Designing a minibinder against Mucilaginibacter YceI

The target is the polyisoprenoid-binding protein YceI from Mucilaginibacter.

Target sequence: MNKKYIAIILFFLTNCAFAQVKHTVTKSSITFKIRNMGINTDGNIGGLQASIQFDPANLNSSIIEATADVNTINSDNDLRDEHLKGDSFFDVAKYPKITVKSVSIKQKSGDNYIGQFNITIKARTKSVDVPFTYTVAGANASFKGTMKLKRSDFDLGGGSMVLSDDITIAIDVETSK

Its site comprises a helical stretch (Leu79, Arg80, His83, Leu84) flanked by loops, a strand-and-loop segment from Asn36 to Thr41, and a largely nonpolar loop from Gly157 to Leu163. The binder, 71 residues long, meets it with helices 1 and 3.

Starting binder: MSEKEKKIEKKVKEIADFGQHAAFFLIEGKKVNLFEEFEKHKEYLKNHDHPKAENLIKGINKLIKEIKKAQ

A model of the two together, with the target as the first chain:
Amino acid sequence: MNKKYIAIILFFLTNCAFAQVKHTVTKSSITFKIRNMGINTDGNIGGLQASIQFDPANLNSSIIEATADVNTINSDNDLRDEHLKGDSFFDVAKYPKITVKSVSIKQKSGDNYIGQFNITIKARTKSVDVPFTYTVAGANASFKGTMKLKRSDFDLGGGSMVLSDDITIAIDVETSK
Amino acid sequence: MSEKEKKIEKKVKEIADFGQHAAFFLIEGKKVNLFEEFEKHKEYLKNHDHPKAENLIKGINKLIKEIKKAQ
Repeated sequence: MNKKYIAIILFFLTNCAFAQVKHTVTKSSITFKIRNMGINTDGNIGGLQASIQFDPANLNSSIIEATADVNTINSDNDLRDEHLKGDSFFDVAKYPKITVKSVSIKQKSGDNYIGQFNITIKARTKSVDVPFTYTVAGANASFKGTMKLKRSDFDLGGGSMVLSDDITIAIDVETSK
Repeated sequence: MSEKEKKIEKKVKEIADFGQHAAFFLIEGKKVNLFEEFEKHKEYLKNHDHPKAENLIKGINKLIKEIKKAQ
């Protein structure tokens, strides 16, 4: 076997591992919206810790996993935050983290993707589809997604005529590659 | 925004916070007896222009119904 072909084969073998693109989170924002009393109530959750391996050319090998710290919940009202942290809602004394893990990611068109994620809140895990955009500027990238959940799926409060079952979560993550 | 509009915006926010707090108490299984306050808030909302007023009145009415059902 010619030495040139050996070097080419070794080069291709080592470059298969380099097809994975690891992202380091540089900025993040997780905001939620729920209707209460017929109006939107907004808040945010911080403490994001994420492992993002995302390559548009290799979606089948891409993996997104993250946690958020529910103790950081902030709806700009101290009494409401106390209610949200209480045992009738998030019960943060027992369940301080929200966890998401990707199951599959597909490109829809252009910068638009849809990911199937397993989300764990309290003692329950549900599979949800999350549409998101992925855009790149040099070594930096932006992930912007919207997750729609139902409170009743996760034992987040009881039934209510005034607190919506629907929760919208906006996720905005900036990374470097 | 005028001083009048700023006062209306602040009061509407206070009314929303009041109702939302009461709704959480009900979810927590606590007794809620705030009917006089709710009627005063609805009267304020009826007498002032605000894009959220109609929805807040509807929300207060639903909350009153929910409280009466639980008592």

All structures and binding effects here are model predictions, not experimental findings. Each candidate mutates the working design, the best binder so far, and is compared with it.

1. The first candidate combines Gln20Pro, Phe24Tyr and Glu66Trp. Gln20 hydrogen-bonds to the target's Asn36 backbone and Arg80, Phe24 lies against its Arg80, His83, Leu84 and Phe89, and Glu66 bonds to its Met161 backbone. Swap these in and the binder ends up far weaker in prediction, with no reliable pose. Proline may disrupt helix 1, but any of the three could be responsible.

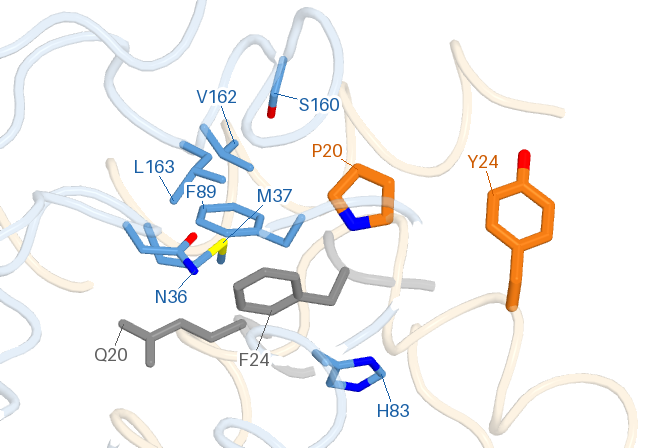
Phe24Tyr and Gln20Pro on the earlier pose near target Asn36, His83 and Phe89, with old side chains gray, new ones orange and target residues blue. Each close-up shows one of several predicted models, with close polar atoms joined by dashes; the text follows the consensus of the predictions, so the two can differ.

2. Phe24Gln alters only the ring that rests on target Arg80, His83, Leu84 and Phe89. The variant shows much poorer predicted binding and cannot be placed with confidence. A polar amide is probably a poor partner for this partly hydrophobic patch.

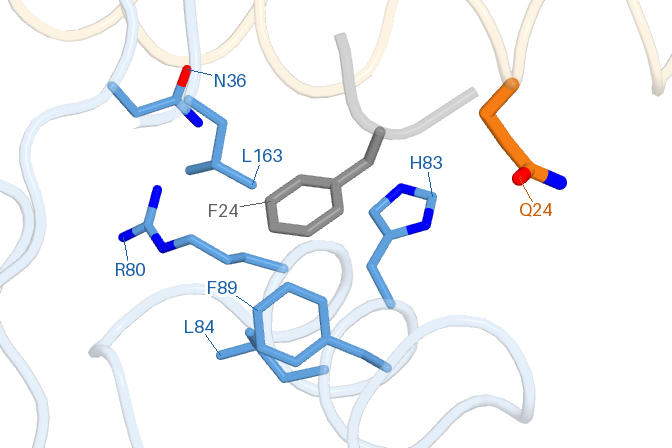
Phe24Gln on the earlier pose, with target Arg80, His83, Leu84 and Phe89.

3. His21Ser and Glu28His replace two residues that hydrogen-bond to target His83; His21 also touches target Leu79. With this pair on the binder, predicted binding is sharply down, and no dependable complex emerges. Disturbing both partners of His83 at once may be the cause.

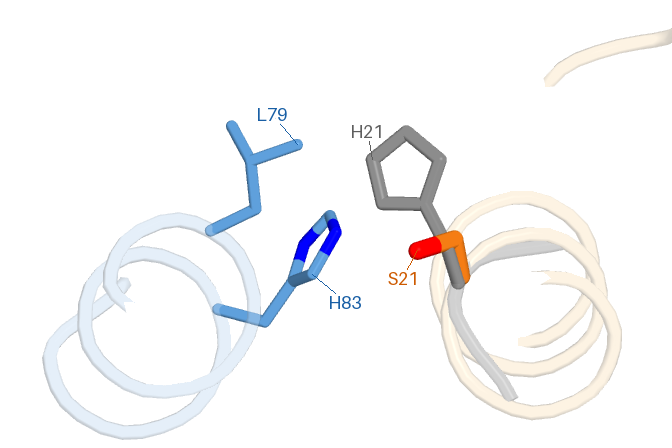
His21Ser on the earlier pose, beside target Leu79 and His83.

4. Leu56Trp, Gly59Phe and Ile60Tyr put aromatic rings on helix 3. Ile60 packs against target Met37, which Leu56 and Gly59 only graze. The net result is far poorer predicted binding, without a credible pose. Three large rings may crowd the interface or the binder's own core.

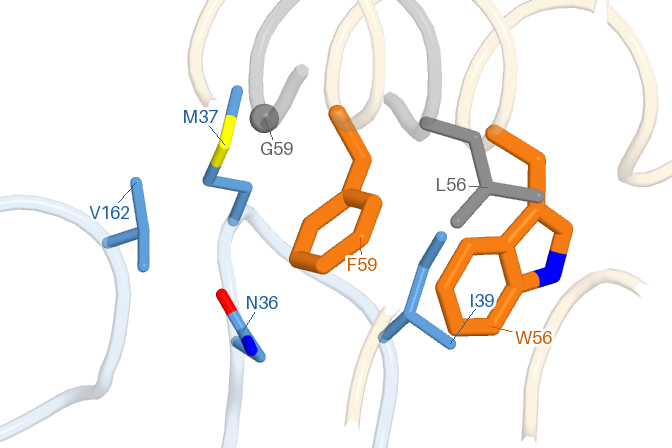
Gly59Phe and Leu56Trp near target Met37, Ile39 and Val162.

5. Gln20Thr shortens the residue bridging target Asn36 and Arg80, while Lys62Met replaces one that brushes target Met161 and Val162. Introduce both and the model gives a steep decline in binding, with the pose unresolved. Threonine probably cannot span glutamine's partners, although its effect is not isolated.

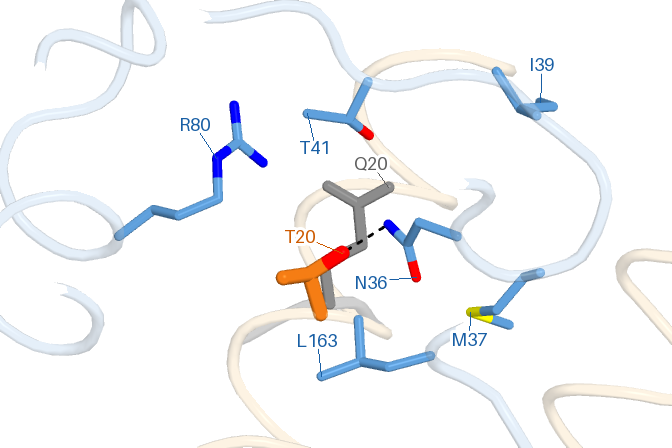
Gln20Thr with target Asn36, Met37, Thr41 and Arg80.

6. His21Asn exchanges the imidazole that touches target Leu79 and bonds to His83 for an amide. With it, the binder is predicted to hold the target much more firmly, and this becomes the working design. Asn21 hydrogen-bonds to target Asn77 and the Arg80 backbone. The compact amide seems to seat helix 1 better, since binder Phe24 now also reaches target Leu163, and binder Ile27 reaches Phe89 and Ser160.

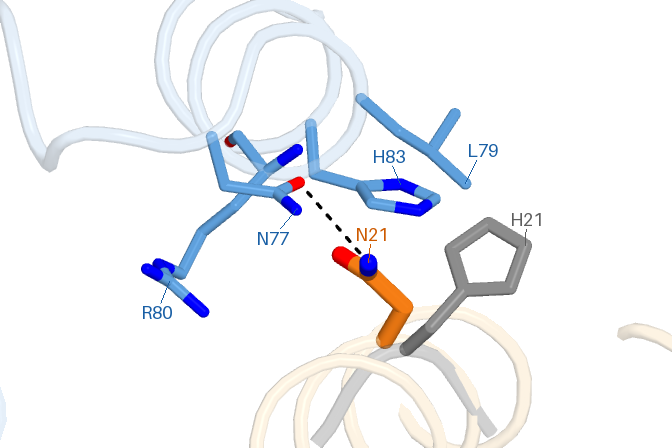
His21Asn among target Asn77, Leu79, Arg80 and His83.

7. Gln20Glu places a charge on the residue that now bonds to the target's Asn36 backbone, Thr41 and Arg80. Swap it in and the modelled binder ends up much weaker. Glu20 forms a salt bridge with Arg80, but the original hydrogen bonds disappear, as do both made by binder Asn21. A carboxylate cannot donate a hydrogen bond as an amide does, which likely unsettles the network.

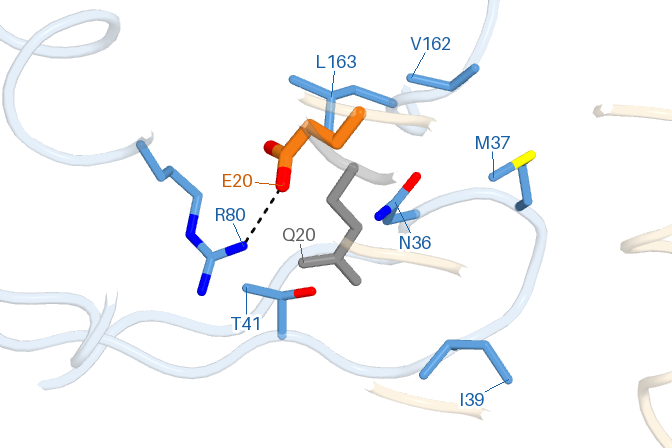
Gln20Glu with target Asn36, Thr41, Arg80 and Leu163.

8. Asn55Gly removes a side chain that touches target Gly38 and bonds to its backbone. The variant shows essentially unchanged predicted binding and is not kept. Gly55 only skims target residues 37 to 39, so the lost bond apparently contributes little, perhaps because water can replace it.

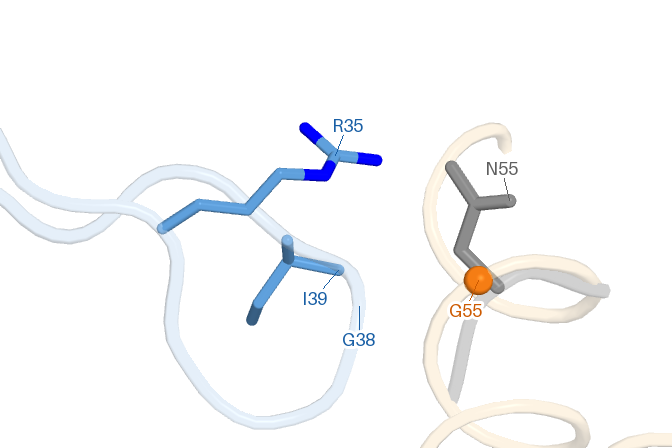
Asn55Gly beside target Arg35, Gly38 and Ile39.

9. Phe25Glu, at a residue lying against target Leu79 and His83, is paired with Asn55Gly, opposite target Gly38. With these on the binder, computed binding stays about flat, and the working design stands. Glu25 makes only glancing contact with His83. Unlike its neighbor at 24, this phenylalanine appears dispensable.

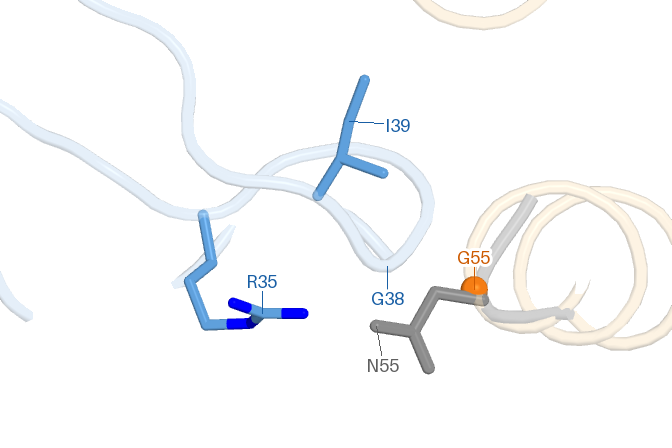
Asn55Gly with target Arg35, Gly38 and Ile39.

10. Asp17Glu, Lys52Ile and Lys65Met come together. Asp17 hydrogen-bonds to target Asn77 and forms a salt bridge with Arg80, while the lysines rest on target Ile39 and Met161, respectively. On balance, predicted binding is poorer. Ile52 and Met65 keep those contacts, but Glu17 loses both interactions, and binder Asn21 loses its hydrogen bonds. The longer acid is the likeliest cause.

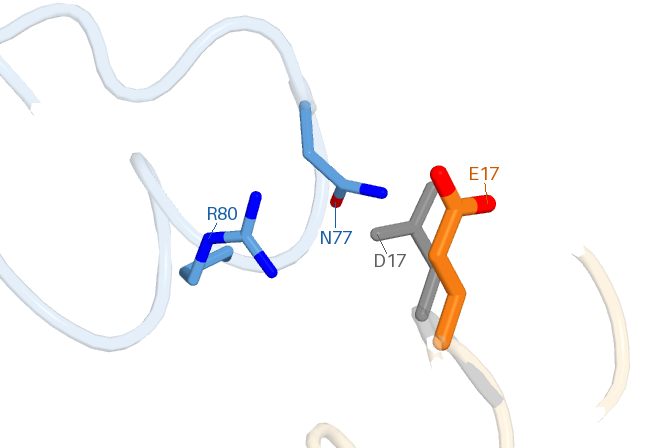
Asp17Glu near target Asn77 and Arg80.

11. Asn55Gly, facing target Gly38, is combined with Lys62Leu, where lysine packs against target Met161 and Val162. Introduce the two and the prediction is an improvement in binding, so both enter the working design. Leu62 touches those residues only lightly, and binder Glu66 gains contact with target Ser160. Since Asn55Gly alone is neutral, leucine probably supplies the benefit, though the contacts do not clearly explain it.

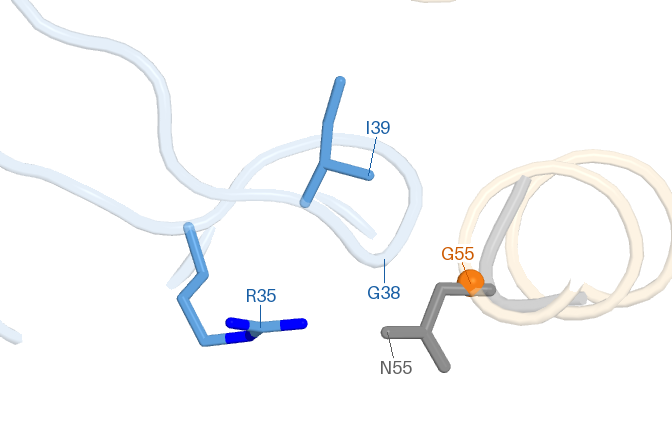
Asn55Gly next to target Arg35, Gly38 and Ile39.

12. Leu56Asp changes a residue that now leans on target Ile39. With it, the binder is expected to hold the target far less firmly, and no trustworthy pose is found. A charge against isoleucine is likely costly, and aspartate may also destabilize the helix.

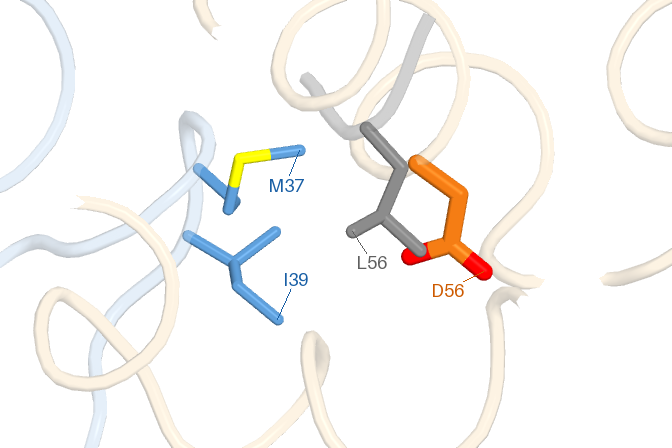
Leu56Asp on the earlier pose, near target Met37 and Ile39.

13. Ala23Ser, Phe24Leu and Phe25Glu alter consecutive residues. Ala23 grazes target Asn36 and Val162, Phe24 contacts target Arg80, His83, Leu84, Phe89 and Leu163, and Phe25 touches Leu79 and His83. Swap in all three and the binder ends up stronger in prediction, becoming the working design. Ser23 hydrogen-bonds to Asn36, Leu24 retains Arg80, His83 and Phe89, and Glu25 rests on His83. The new bond and a trimmer hydrophobic side chain may both help, but neither is tested alone.

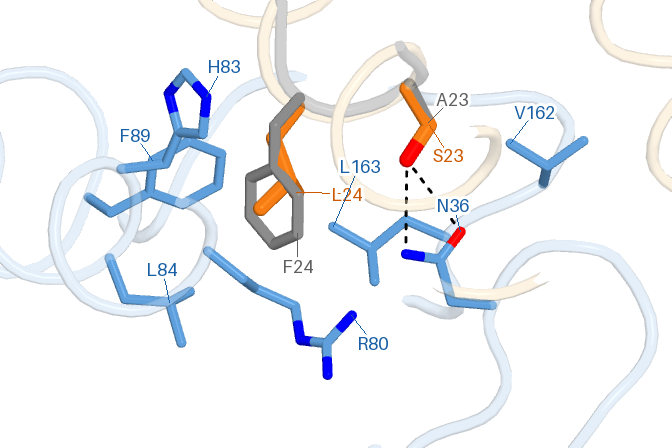
Phe24Leu and Ala23Ser with target Asn36, Arg80, His83 and Phe89.

14. His41Ala, in binder helix 2, and Asn61Asp, in helix 3, change residues with no persistent target contact. The variant shows about the same predicted binding and is set aside. The replacements also stay clear of the target, which presumably explains the result.

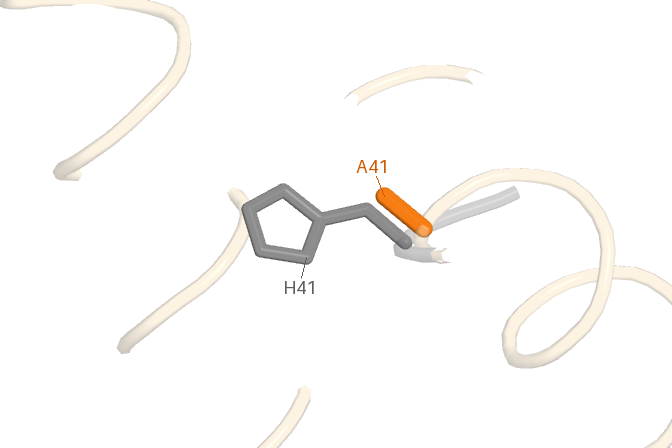
His41Ala, with no target residue close enough to draw.

15. Leu24Glu, Glu25Pro and Lys52Arg replace residues that all touch the target: Leu24 at Arg80, His83 and Phe89, Glu25 at His83, and Lys52 at Ile39. With these on the binder, predicted binding is far down and the pose uncertain. Charge at 24 and proline within a helix are both plausible causes.

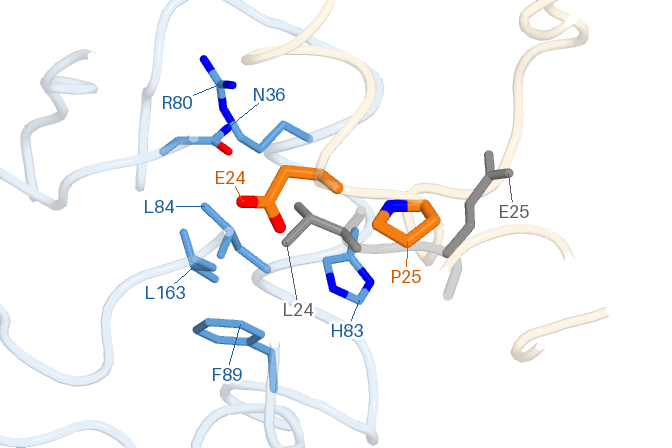
Leu24Glu and Glu25Pro near target Arg80, His83, Leu84 and Phe89.

16. Asn21Glu replaces the amide bonded to target Asn77 and the Arg80 backbone, and Leu62Pro changes a light contact with target Met161 and Val162. The net result is much poorer modelled binding. Glu21 bonds to His83 instead, and binder Lys13 loses its hold on target Asp76. Pro62 packs against Met161 and Val162 but may distort helix 3, so either mutation could contribute.

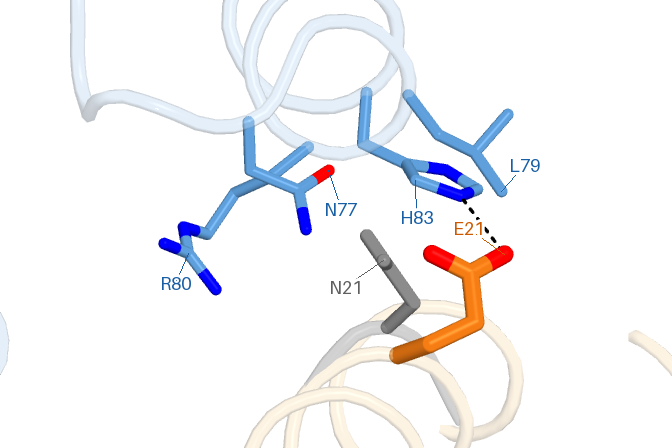
Asn21Glu among target Asn77, Leu79, Arg80 and His83.

17. Leu24Met, at the contact with target Arg80, His83 and Phe89, accompanies Glu54Lys and Asn61Asp, both away from the interface. Introduce them and the computed effect is a decline in binding. Met24 keeps leucine's partners and adds Leu84, so the contacts do not explain the drop. Methionine's flexibility or the charge reversal at 54 might.

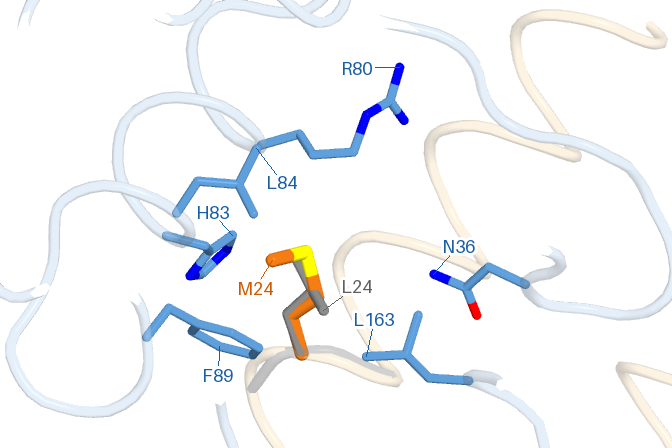
Leu24Met with target Arg80, His83, Leu84 and Phe89.

18. Asp17Glu lengthens the partner of target Asn77 and Arg80, and Leu24Phe restores the ring beside target Arg80, His83 and Phe89. With both, the binder is predicted to hold the target less firmly. Phe24 adds Leu84, but Glu17 scarcely reaches its partners, binder Asn21 loses Asn77, and binder Lys13 loses target Asp76. The resemblance to candidate 10 points to Glu17, without clearing Phe24.

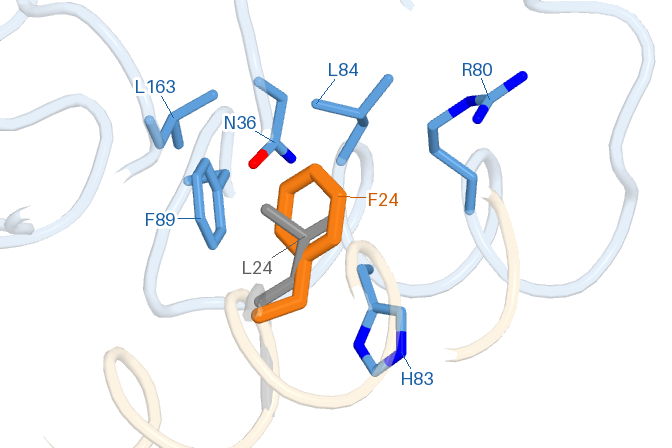
Leu24Phe with target Arg80, His83, Leu84 and Phe89.

The best design overall is candidate 13, which carries His21Asn, Ala23Ser, Phe24Leu, Phe25Glu, Asn55Gly and Lys62Leu. It is predicted to bind far better than the start, with a confidently modelled interface.

Final binder: MSEKEKKIEKKVKEIADFGQNASLELIEGKKVNLFEEFEKHKEYLKNHDHPKAEGLIKGINLLIKEIKKAQ

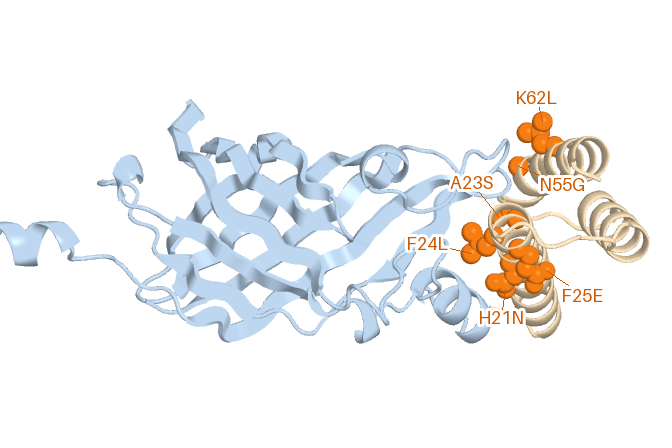
The final complex, with the target pale blue, the binder pale orange and side chains that differ from the start as orange spheres.

Against this target, the predictions favor a precisely fitted polar network on binder helix 1. Gln20 bridges target Asn36, Thr41 and Arg80, and Asn21 bonds to Asn77 and the Arg80 backbone; both positions suit neutral amides. The short acid Asp17 engages target Asn77 and Arg80, supported by Lys13 at Asp76, Ser23 at Asn36 and Glu28 at His83. Position 24 needs a hydrophobic side chain against target His83 and Phe89, leucine in the best design, with Ile27 packing alongside.

On helix 3, the predictions favor aliphatic residues: Leu56 against target Ile39, Ile60 and Leu63 against Met37, and probably leucine at 62, while Glu66 bonds to the Met161 backbone. Positions 25 and 55 tolerate substitution. The changes to avoid are glutamate at 20, a polar residue at 24 and aspartate at 56. On evidence from combined mutations only, the predictions also disfavor a longer acid at 17, prolines within the helices and clustered aromatic rings facing target Met37.